Client: The site on this target, a ChsH2 C-terminal OB-fold domain-containing protein, mixes aromatic and aliphatic side chains on strands with polar and acidic loops. How does an antibody Fv cover the greasy part while satisfying the polar groups around it?

The target sequence is: MHSSVQSRVQGGRLEPETLWLSGSRDKRTGRGVFPEVPETSPARPLYETITLSETASVYSFTVIHPNPKTGHPPFFLIYADFPEEVRVFGRLELPNGERPRIGMTVRAVAPSPSDEGAGAEEYVFVPADEVTR

The starting Fv is: VH: EVQLVESGAEVKKPGSSVKVSCKASGDTFRQLMFSWVRQAPGQGLEWMGGIIPRFGYTNYAQKFQGRVTITADESTSTAYMELSSLRSEDTAVYYCARITLEFDEPHQLYSYLDVWGQGTTVTVSS VL: QSALTQPASVSGSLGQSVTISCTGSSSDVGSLKYVSWYQQHPGKAPNLMIYDTNRASGVSNRFSGSKSGNTASLTISGLQAEDEADYYCSSSPSIIDFVFGGGTKLTVL

Predicted starting complex, target first:
């Protein structure tokens, strides 16, 4: 997973840095895929590596309600559409009480230190502030 | 294309445990999601539980809560289902299946089981 | 956990069409908007035939799925001998949680 990082300050607090995602583009069709085609793939020569844009738009979402006995709170899963015509699946973190919406602008960040059990997330989506652009 | 290859048939005594493996080939294991479904002789399909390894998330059918453990090992591209405290009623064929996500208008996510292992017969007898 | 209700058996003659219904019966399952259909021949693993109303790759256009209200239907036209099998509907209330109907045995006369 490729990342590059630039800090952002909002409201006097340091915001999580954007984790810039890497995908691949099929040289023949121009269609993108995520994640990046592995270096060991026989198809690798048919693709070029691309860095996805900073922000994406929520295409669809769902809410997962874990078994209450686990103590885990509900969480959101989304498909996010990047301008490169790449659709990326991931978890969306929102402030308490907020819900996802279609068309919402998001960006990828590194997940918080692993207090989520044995999970191996490489990125998580958070809201991107469209107004501060 | 993904293929799921399950471990071989097992004969177990009541009170013991069984651990069935499901090795995935042909795709990136980290992005896979798995379901375990069993079928007793002459009976229908029964969902046991599932795992999303990437998010460290598992869930189990209430009937099996406390007896079933589903895990994944990325290094070997293998998912596991372990069922403990076996009884004769646990005699069944145990399938693993890949969960695939789909979306529909107006932007709803749903899932289905598009690739199945060939099944592992577990016989529980004394 | 909710049940999906299917008829225990259906039959049809070669060349006829049959429809297998799948009806949701519980609010405990969440939305039953999306149902998938599986075919299982004796001694074999289930095969995905339909997801929602779409045919799975390689599935004959004789198989179609439809839905209305709280009922999903699998229709098999132009029945052939190899269609004789068990058919299961399934829904997923929460991405990785699945509920199966009791299954329908299709007999081709």
């Amino acid at each position: 997973m490729h990342s590059s990082v630039q800090s952002r300050v909002q409201g006097g607090r340091l915001e999580p840095e954007t984790l810039w995602l890497s995908g691949s583009r099929d040289k023949r069709t121009g269609r993108g895929v995520f994640p990046e085609v592995p270096e060991t793939s026989p198809a690798r020569p048919l693709y070029e590596t691309i860095t996805l844009s900073e922000t994406a738009s929520v295409y669809s979402f769902t809410v997962i309600h874990p078994n209450p006995k686990t103590g885990h709170p509900p969480f959101f899963l989304i498909y996010a559409d990047f301008p490169e015509e790449v659709r990326v699946f991931g978890r969306l973190e929102l402030p308490n009480g907020e819900r996802p919406r279609i068309g919402m602008t998001v960006r990828a960040v590194a997940p918080s230190p692993s207090d989520e059990g044995a999970g191996a997330e490489e990125y998580v989506f958070v809201p991107a502030d469209e107004v501060t652009r | 294309e993904v293929q799921l290859v399950e471990s071989g048939a097992e004969v177990k005594k009541p009170g013991s445990s069984v651990k069935v493996s499901c090795k995935a080939s042909g795709d990136t294991f980290r992005q896979l999601m798995f379901s375990w479904v069993r079928q007793a002789p002459g009976q229908g399909l029964e969902w046991m539980g599932g795992i999303i390894p990437r998010f460290g998330y598992t869930n189990y059918a209430q009937k099996f809560q406390g007896r079933v453990t589903i895990t994944a090992d990325e290094s070997t591209s293998t998912a596991y289902m372990e069922l403990s405290s076996l009884r004769s009623e646990d005699t069944a064929v145990y399938y693993c299946a890949r969960i695939t996500l789909e979306f529909d208008e107006p932007h709803q996510l749903y899932s289905y089981l598009d690739v199945w292992g060939q099944g592992t017969t577990v016989t529980v007898s004394s | 956990q909710s049940a999906l209700t299917q008829p225990a058996s259906v039959s049809g003659s070669l060349g006829q069409s049959v429809t297998i219904s799948c009806t949701g019966s519980s609010s405990d399952v969440g939305s039953l908007k999306y149902v998938s259909w599986y075919q299982q021949h004796p001694g074999k693993a289930p095969n995905l035939m339909i997801y929602d109303t779409n045919r799975a790759s390689g599935v004959s256009n004789r198989f179609s799925g439809s839905k209305s209200g709280n009922t999903a239907s699998l229709t098999i036209s132009g029945l052939q001998a190899e269609d004789e099998a068990d058919y299961y509907c399934s829904s997923s209330p929460s991405i990785i949680d699945f509920v199966f109907g009791g299954g329908t045995k299709l007999t081709v006369l």

Consultant: Comparing each candidate with the baseline, the best design so far, offers clues. All structures and binding outcomes here are computed, not measured. Numbering runs sequentially along each chain, and binder residues are marked VH or VL.

Client: Is the VH P53A candidate expected to bind the target worse?

Consultant: No, about equally, so the baseline stays. This CDR-H2 proline only grazes target G119 and A120, and alanine still grazes A120. Neighbouring VH R54 loses its hydrogen bond to the target F89 backbone, at no evident cost.

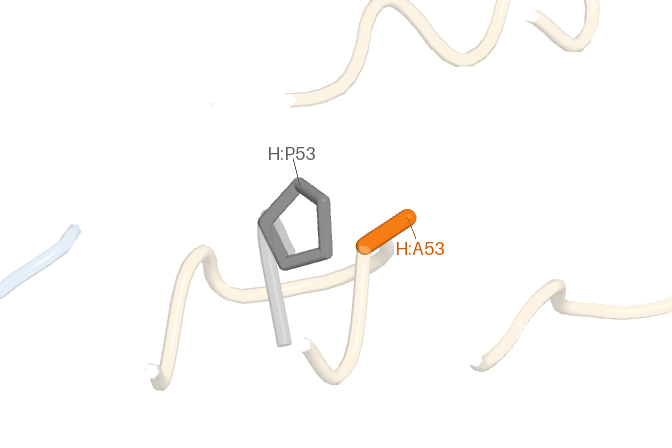
VH P53A, with no target residue near enough to draw; close-ups show old side chains in gray, new ones in orange and target residues in blue. These views use one predicted model apiece and draw its polar contacts as dashes; the text counts only contacts that most of the models share.

Client: Does VH F103Q leave predicted binding intact?

Consultant: No, it impairs it, and phenylalanine stays. Its ring in CDR-H3 rests against target Y59, Y79 and R87. The candidate cannot be placed reliably, so its contacts are unknown, but a flexible polar amide probably suits that largely aromatic patch poorly.

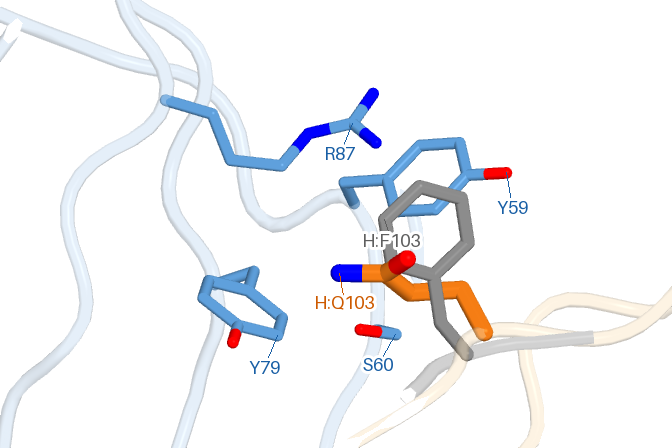
VH F103Q with target Y59, S60, Y79 and R87.

Client: What do VH L101G, VH E105Q and VL S94N together do to the strength of the complex?

Consultant: They are predicted to weaken it, and none is kept. In the baseline's CDR-H3, VH L101 touches target F89 and VH E105 hydrogen-bonds to target Y59, while VL S94 in CDR-L3 skims target I64 and H65. The new arrangement is uncertain. Glycine removes a hydrophobic side chain and may loosen the loop, but any of the three could be responsible.

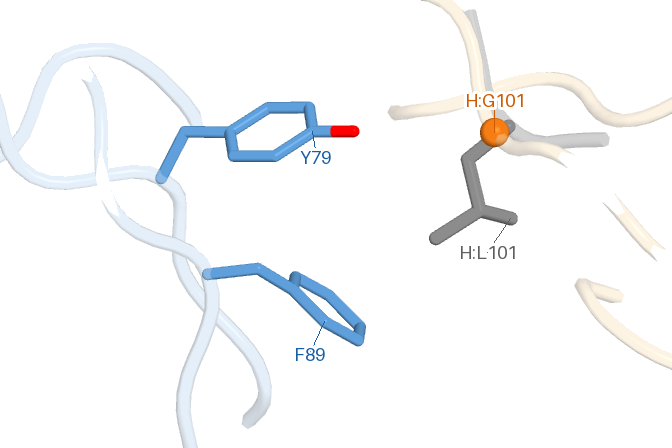
VH L101G with target Y79 and F89.

Client: How does a candidate with VH R54M, Y57V and H107G fare against the baseline?

Consultant: It fares better in the predictions and becomes the baseline. In CDR-H2, VH R54 hydrogen-bonds to target Y123 and the F89 backbone. Methionine gives up those bonds and lies against both aromatic residues, keeping a backbone bond to target A120. Valine at VH 57 retains tyrosine's contacts with target P66 and F75 but loses I64. Glycine at VH 107, in CDR-H3, gives up histidine's bond to the target Y59 backbone and most of its contact with S60 and I102.

Elsewhere, VH F55 reaches target F75, and framework VH Q65 hydrogen-bonds to target N67. Nonpolar packing by methionine may explain the gain, though the replacements are not separated here.

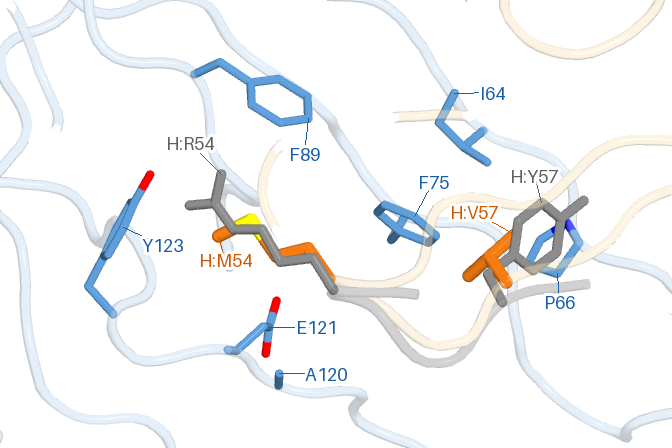
VH R54M and Y57V with target I64, P66, F75, F89 and Y123.

Client: Is adding VH Q31M and P106Q expected to make binding worse?

Consultant: No, better, and both are carried forward. In CDR-H1, VH Q31 meets only target P35, whereas methionine spans F34, P35 and F89. Nearby, VH T28 gains contact with target P35, and VH M33 with target F89. In CDR-H3, VH P106 leans on target I102, while glutamine finds no lasting partner. The contacts suggest that a larger hydrophobic cluster outweighs that loss, without proving which replacement matters.

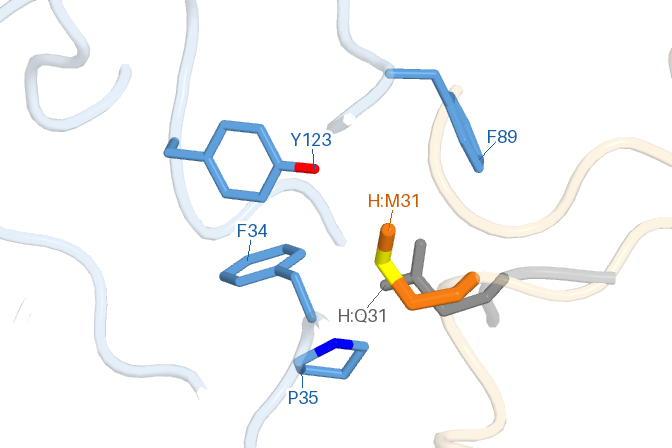
VH Q31M with target F34, P35, F89 and Y123.

Client: Does modelled binding survive VH N59Q with L101W?

Consultant: No, it is severely impaired, and the baseline stands. VH N59 in CDR-H2 sits against target N67 and bonds to its backbone, and VH L101 now rests on target Y79. No dependable structure emerges for the candidate. Both side chains grow, so crowding is plausible at either position.

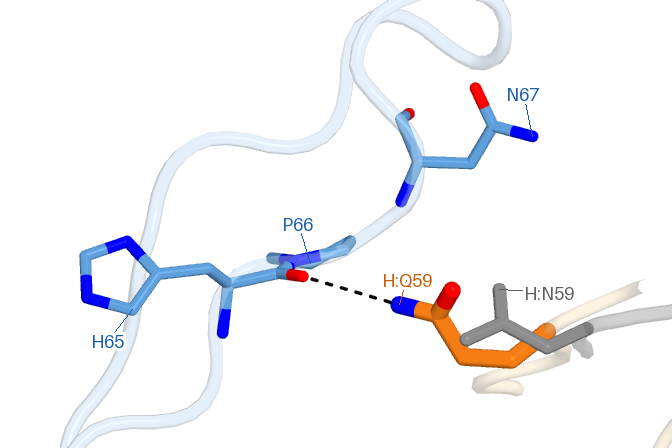
VH N59Q with target H65, P66 and N67.

Client: What does VH F103P do to the complex's computed strength?

Consultant: Nothing notable, so phenylalanine remains. Proline keeps the contacts with target Y59 and S60 but loses Y79 and R87. VH G107 trades its backbone bond to target S60 for one to F61, and VH L109 picks up target S60. Given the glutamine result, a compact nonpolar ring may suffice here, helped by small adjustments along the loop.

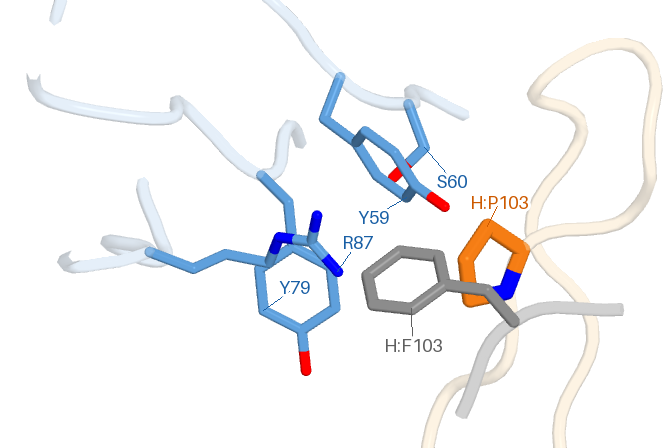
VH F103P with target Y59, S60, Y79 and R87.

Client: Briefly, how does VH N59H compare with the baseline?

Consultant: It is predicted to fare worse and is dropped. Histidine keeps asparagine's contact and backbone bond with target N67 and adds P66, so the local contacts do not explain the result. Farther off, VH M31 loses target F34 and P35, and VH M54 loses target F89, although VH L101 gains it. The bulkier ring may shift the binder away from the hydrophobic cluster.

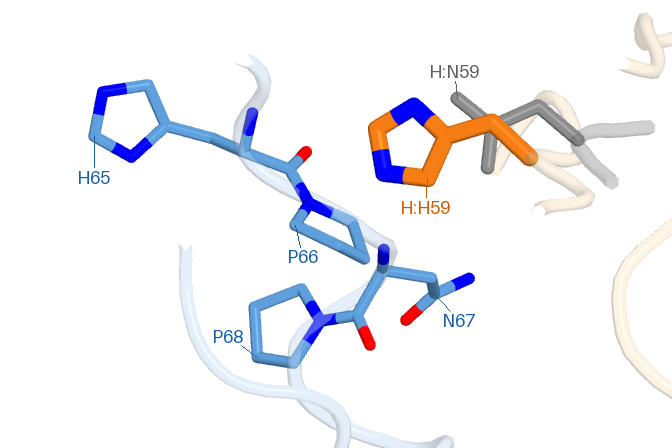
VH N59H with target H65, P66, N67 and P68.

Client: Is the candidate with VH M31I, M33I and F55Y predicted to bind worse?

Consultant: Yes, worse, so the baseline holds. In CDR-H1, isoleucine at VH 31 loses the hold on target F34, P35 and F89, and at VH 33 it only brushes F89. Tyrosine at VH 55, in CDR-H2, adds a hydrogen bond to the target R91 backbone but leaves F89 and G90. VH M54 also parts from target F89 and Y123, while VH L101 gains F89. Shorter, branched isoleucines may lack methionine's reach, and the new bond apparently cannot repay the combined loss of packing.

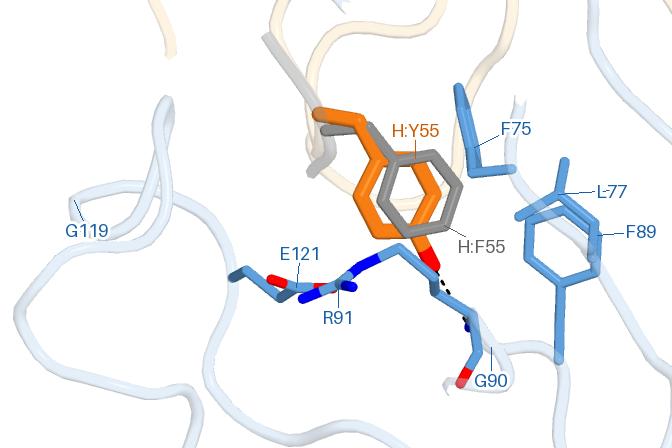
VH F55Y with target F75, L77, F89, G90 and R91.

Client: Do VH M54L, N59T and L101Y leave predicted binding intact?

Consultant: No, they impair it greatly, and none is retained. Baseline VH M54 lies along target F89, E121 and Y123, with backbone bonds to A120 and E121. VH N59 holds target N67, and VH L101 meets target Y79. The candidate's placement is too uncertain to read. Altered shape in CDR-H2 or extra bulk in CDR-H3 could each spoil the fit.

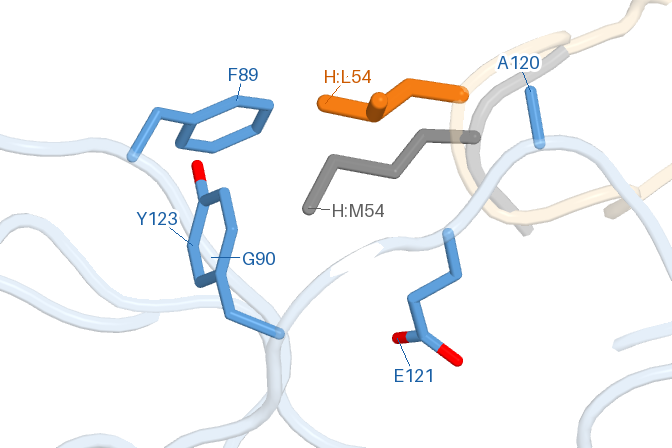
VH M54L with target F89, G90, A120, E121 and Y123.

Client: What do VH M31Y and M54N do to the modelled complex?

Consultant: They weaken it sharply, so both methionines stay. Each contacts target F89 in the baseline, and there is no trustworthy picture of their successors. A rigid tyrosine may not fit beside target F34 and P35, and a short, polar asparagine would probably cover target F89 and Y123 poorly.

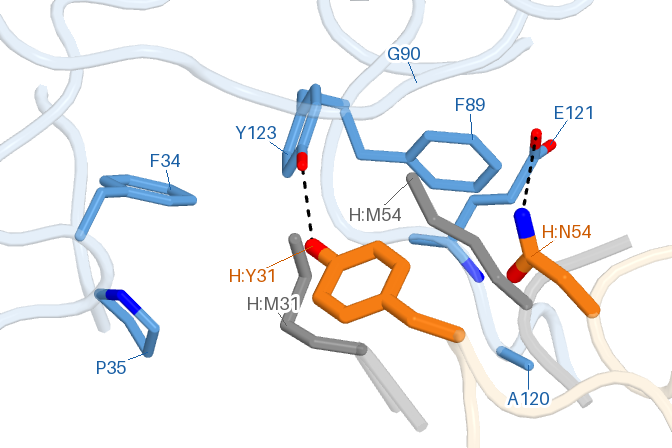
VH M31Y and M54N with target F34, P35, F89 and Y123.

Client: How does VH D27N fare beside the baseline?

Consultant: About equally in the predictions, and it is not adopted. Neither aspartate nor asparagine at this CDR-H1 position touches the target consistently, which probably explains why removing the charge matters little.

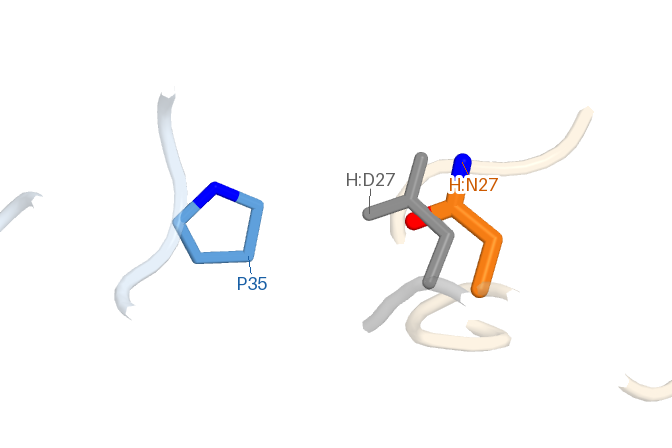
VH D27N with target P35.

Client: Are VH M33V, M54I and F55I together expected to make binding worse?

Consultant: Yes, far worse, leaving the baseline unchanged. All three original residues meet target F89, and VH F55 also covers target F75, L77, G90, R91 and E121. The new contacts cannot be assigned with confidence. Each replacement branches close to the backbone and reaches less far, so together they may leave that surface uncovered.

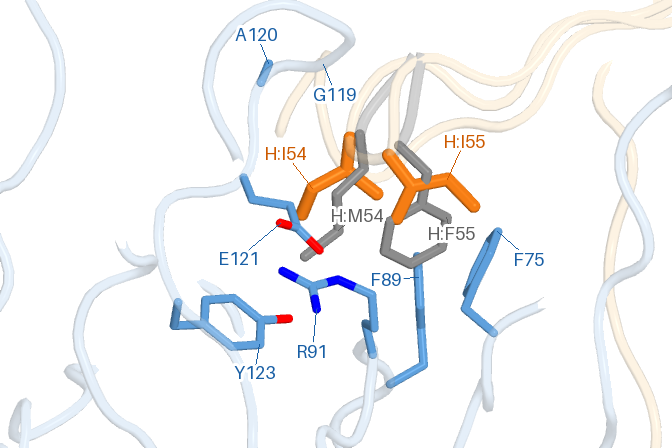
VH M54I and F55I, laid onto the baseline's pose, with target F75, F89, R91, E121 and Y123.

Client: Does VH G107H leave predicted binding intact?

Consultant: Yes, and it improves it, so the starting histidine returns to the baseline. Glycine offers only a backbone hydrogen bond to target S60. Histidine keeps that, bonds to the target Y59 backbone and nestles against Y59 and I102, probably because its ring can both pack and hydrogen-bond. This suggests that the earlier gain accompanying VH H107G comes from VH R54M, Y57V or both.

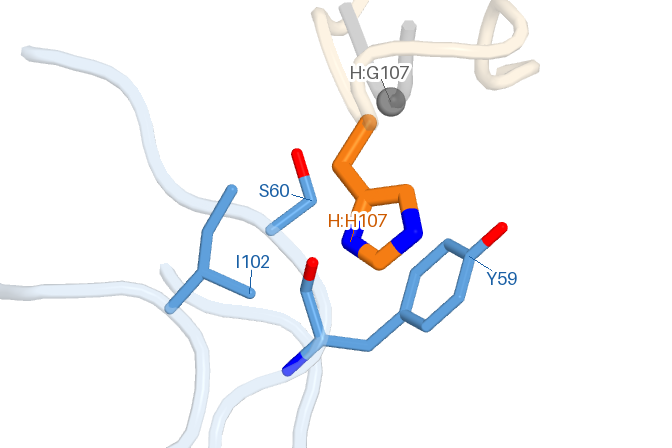
VH G107H with target Y59, S60 and I102.

Client: Which design ranks highest overall?

Consultant: The one carrying VH Q31M, R54M, Y57V and P106Q. Its predicted binding is far better than the start's, with moderate confidence in the modelled interface.

Its sequence is: VH: EVQLVESGAEVKKPGSSVKVSCKASGDTFRMLMFSWVRQAPGQGLEWMGGIIPMFGVTNYAQKFQGRVTITADESTSTAYMELSSLRSEDTAVYYCARITLEFDEQHQLYSYLDVWGQGTTVTVSS VL: QSALTQPASVSGSLGQSVTISCTGSSSDVGSLKYVSWYQQHPGKAPNLMIYDTNRASGVSNRFSGSKSGNTASLTISGLQAEDEADYYCSSSPSIIDFVFGGGTKLTVL

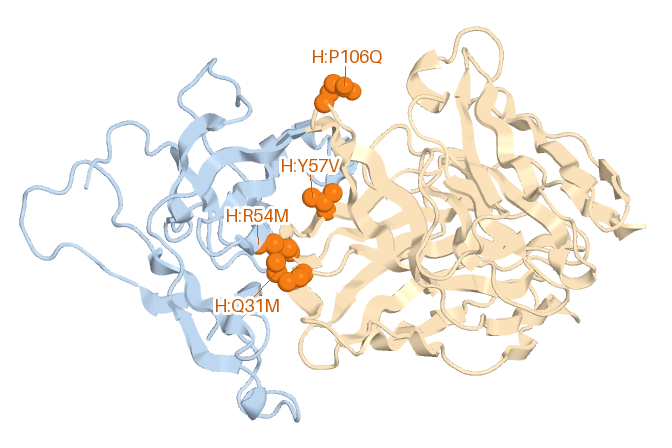
The whole final complex, with the target pale blue, the binder pale orange and side chains that differ from the start as orange spheres.

Client: What does this target want from a binder?

Consultant: The predictions favor hydrophobic cover around target F89, from flexible methionines at VH 31, 33 and 54 and phenylalanine at VH 55. Near target Y59, they favor a nonpolar ring at VH 103 and histidine over glycine at VH 107. Aliphatic VH V57, L101 and L109 and VL I95 extend the cover. At the polar edges, compact VH N59 bonds to target N67, and VH R30 forms a salt bridge with target E122, though no candidate tests that pair.

They disfavor glutamine at VH 103 and histidine at VH 59. Shortening or branching the methionines, replacing VH F55, and making VH 101 tiny or bulky also look risky, but those warnings rest on combined replacements.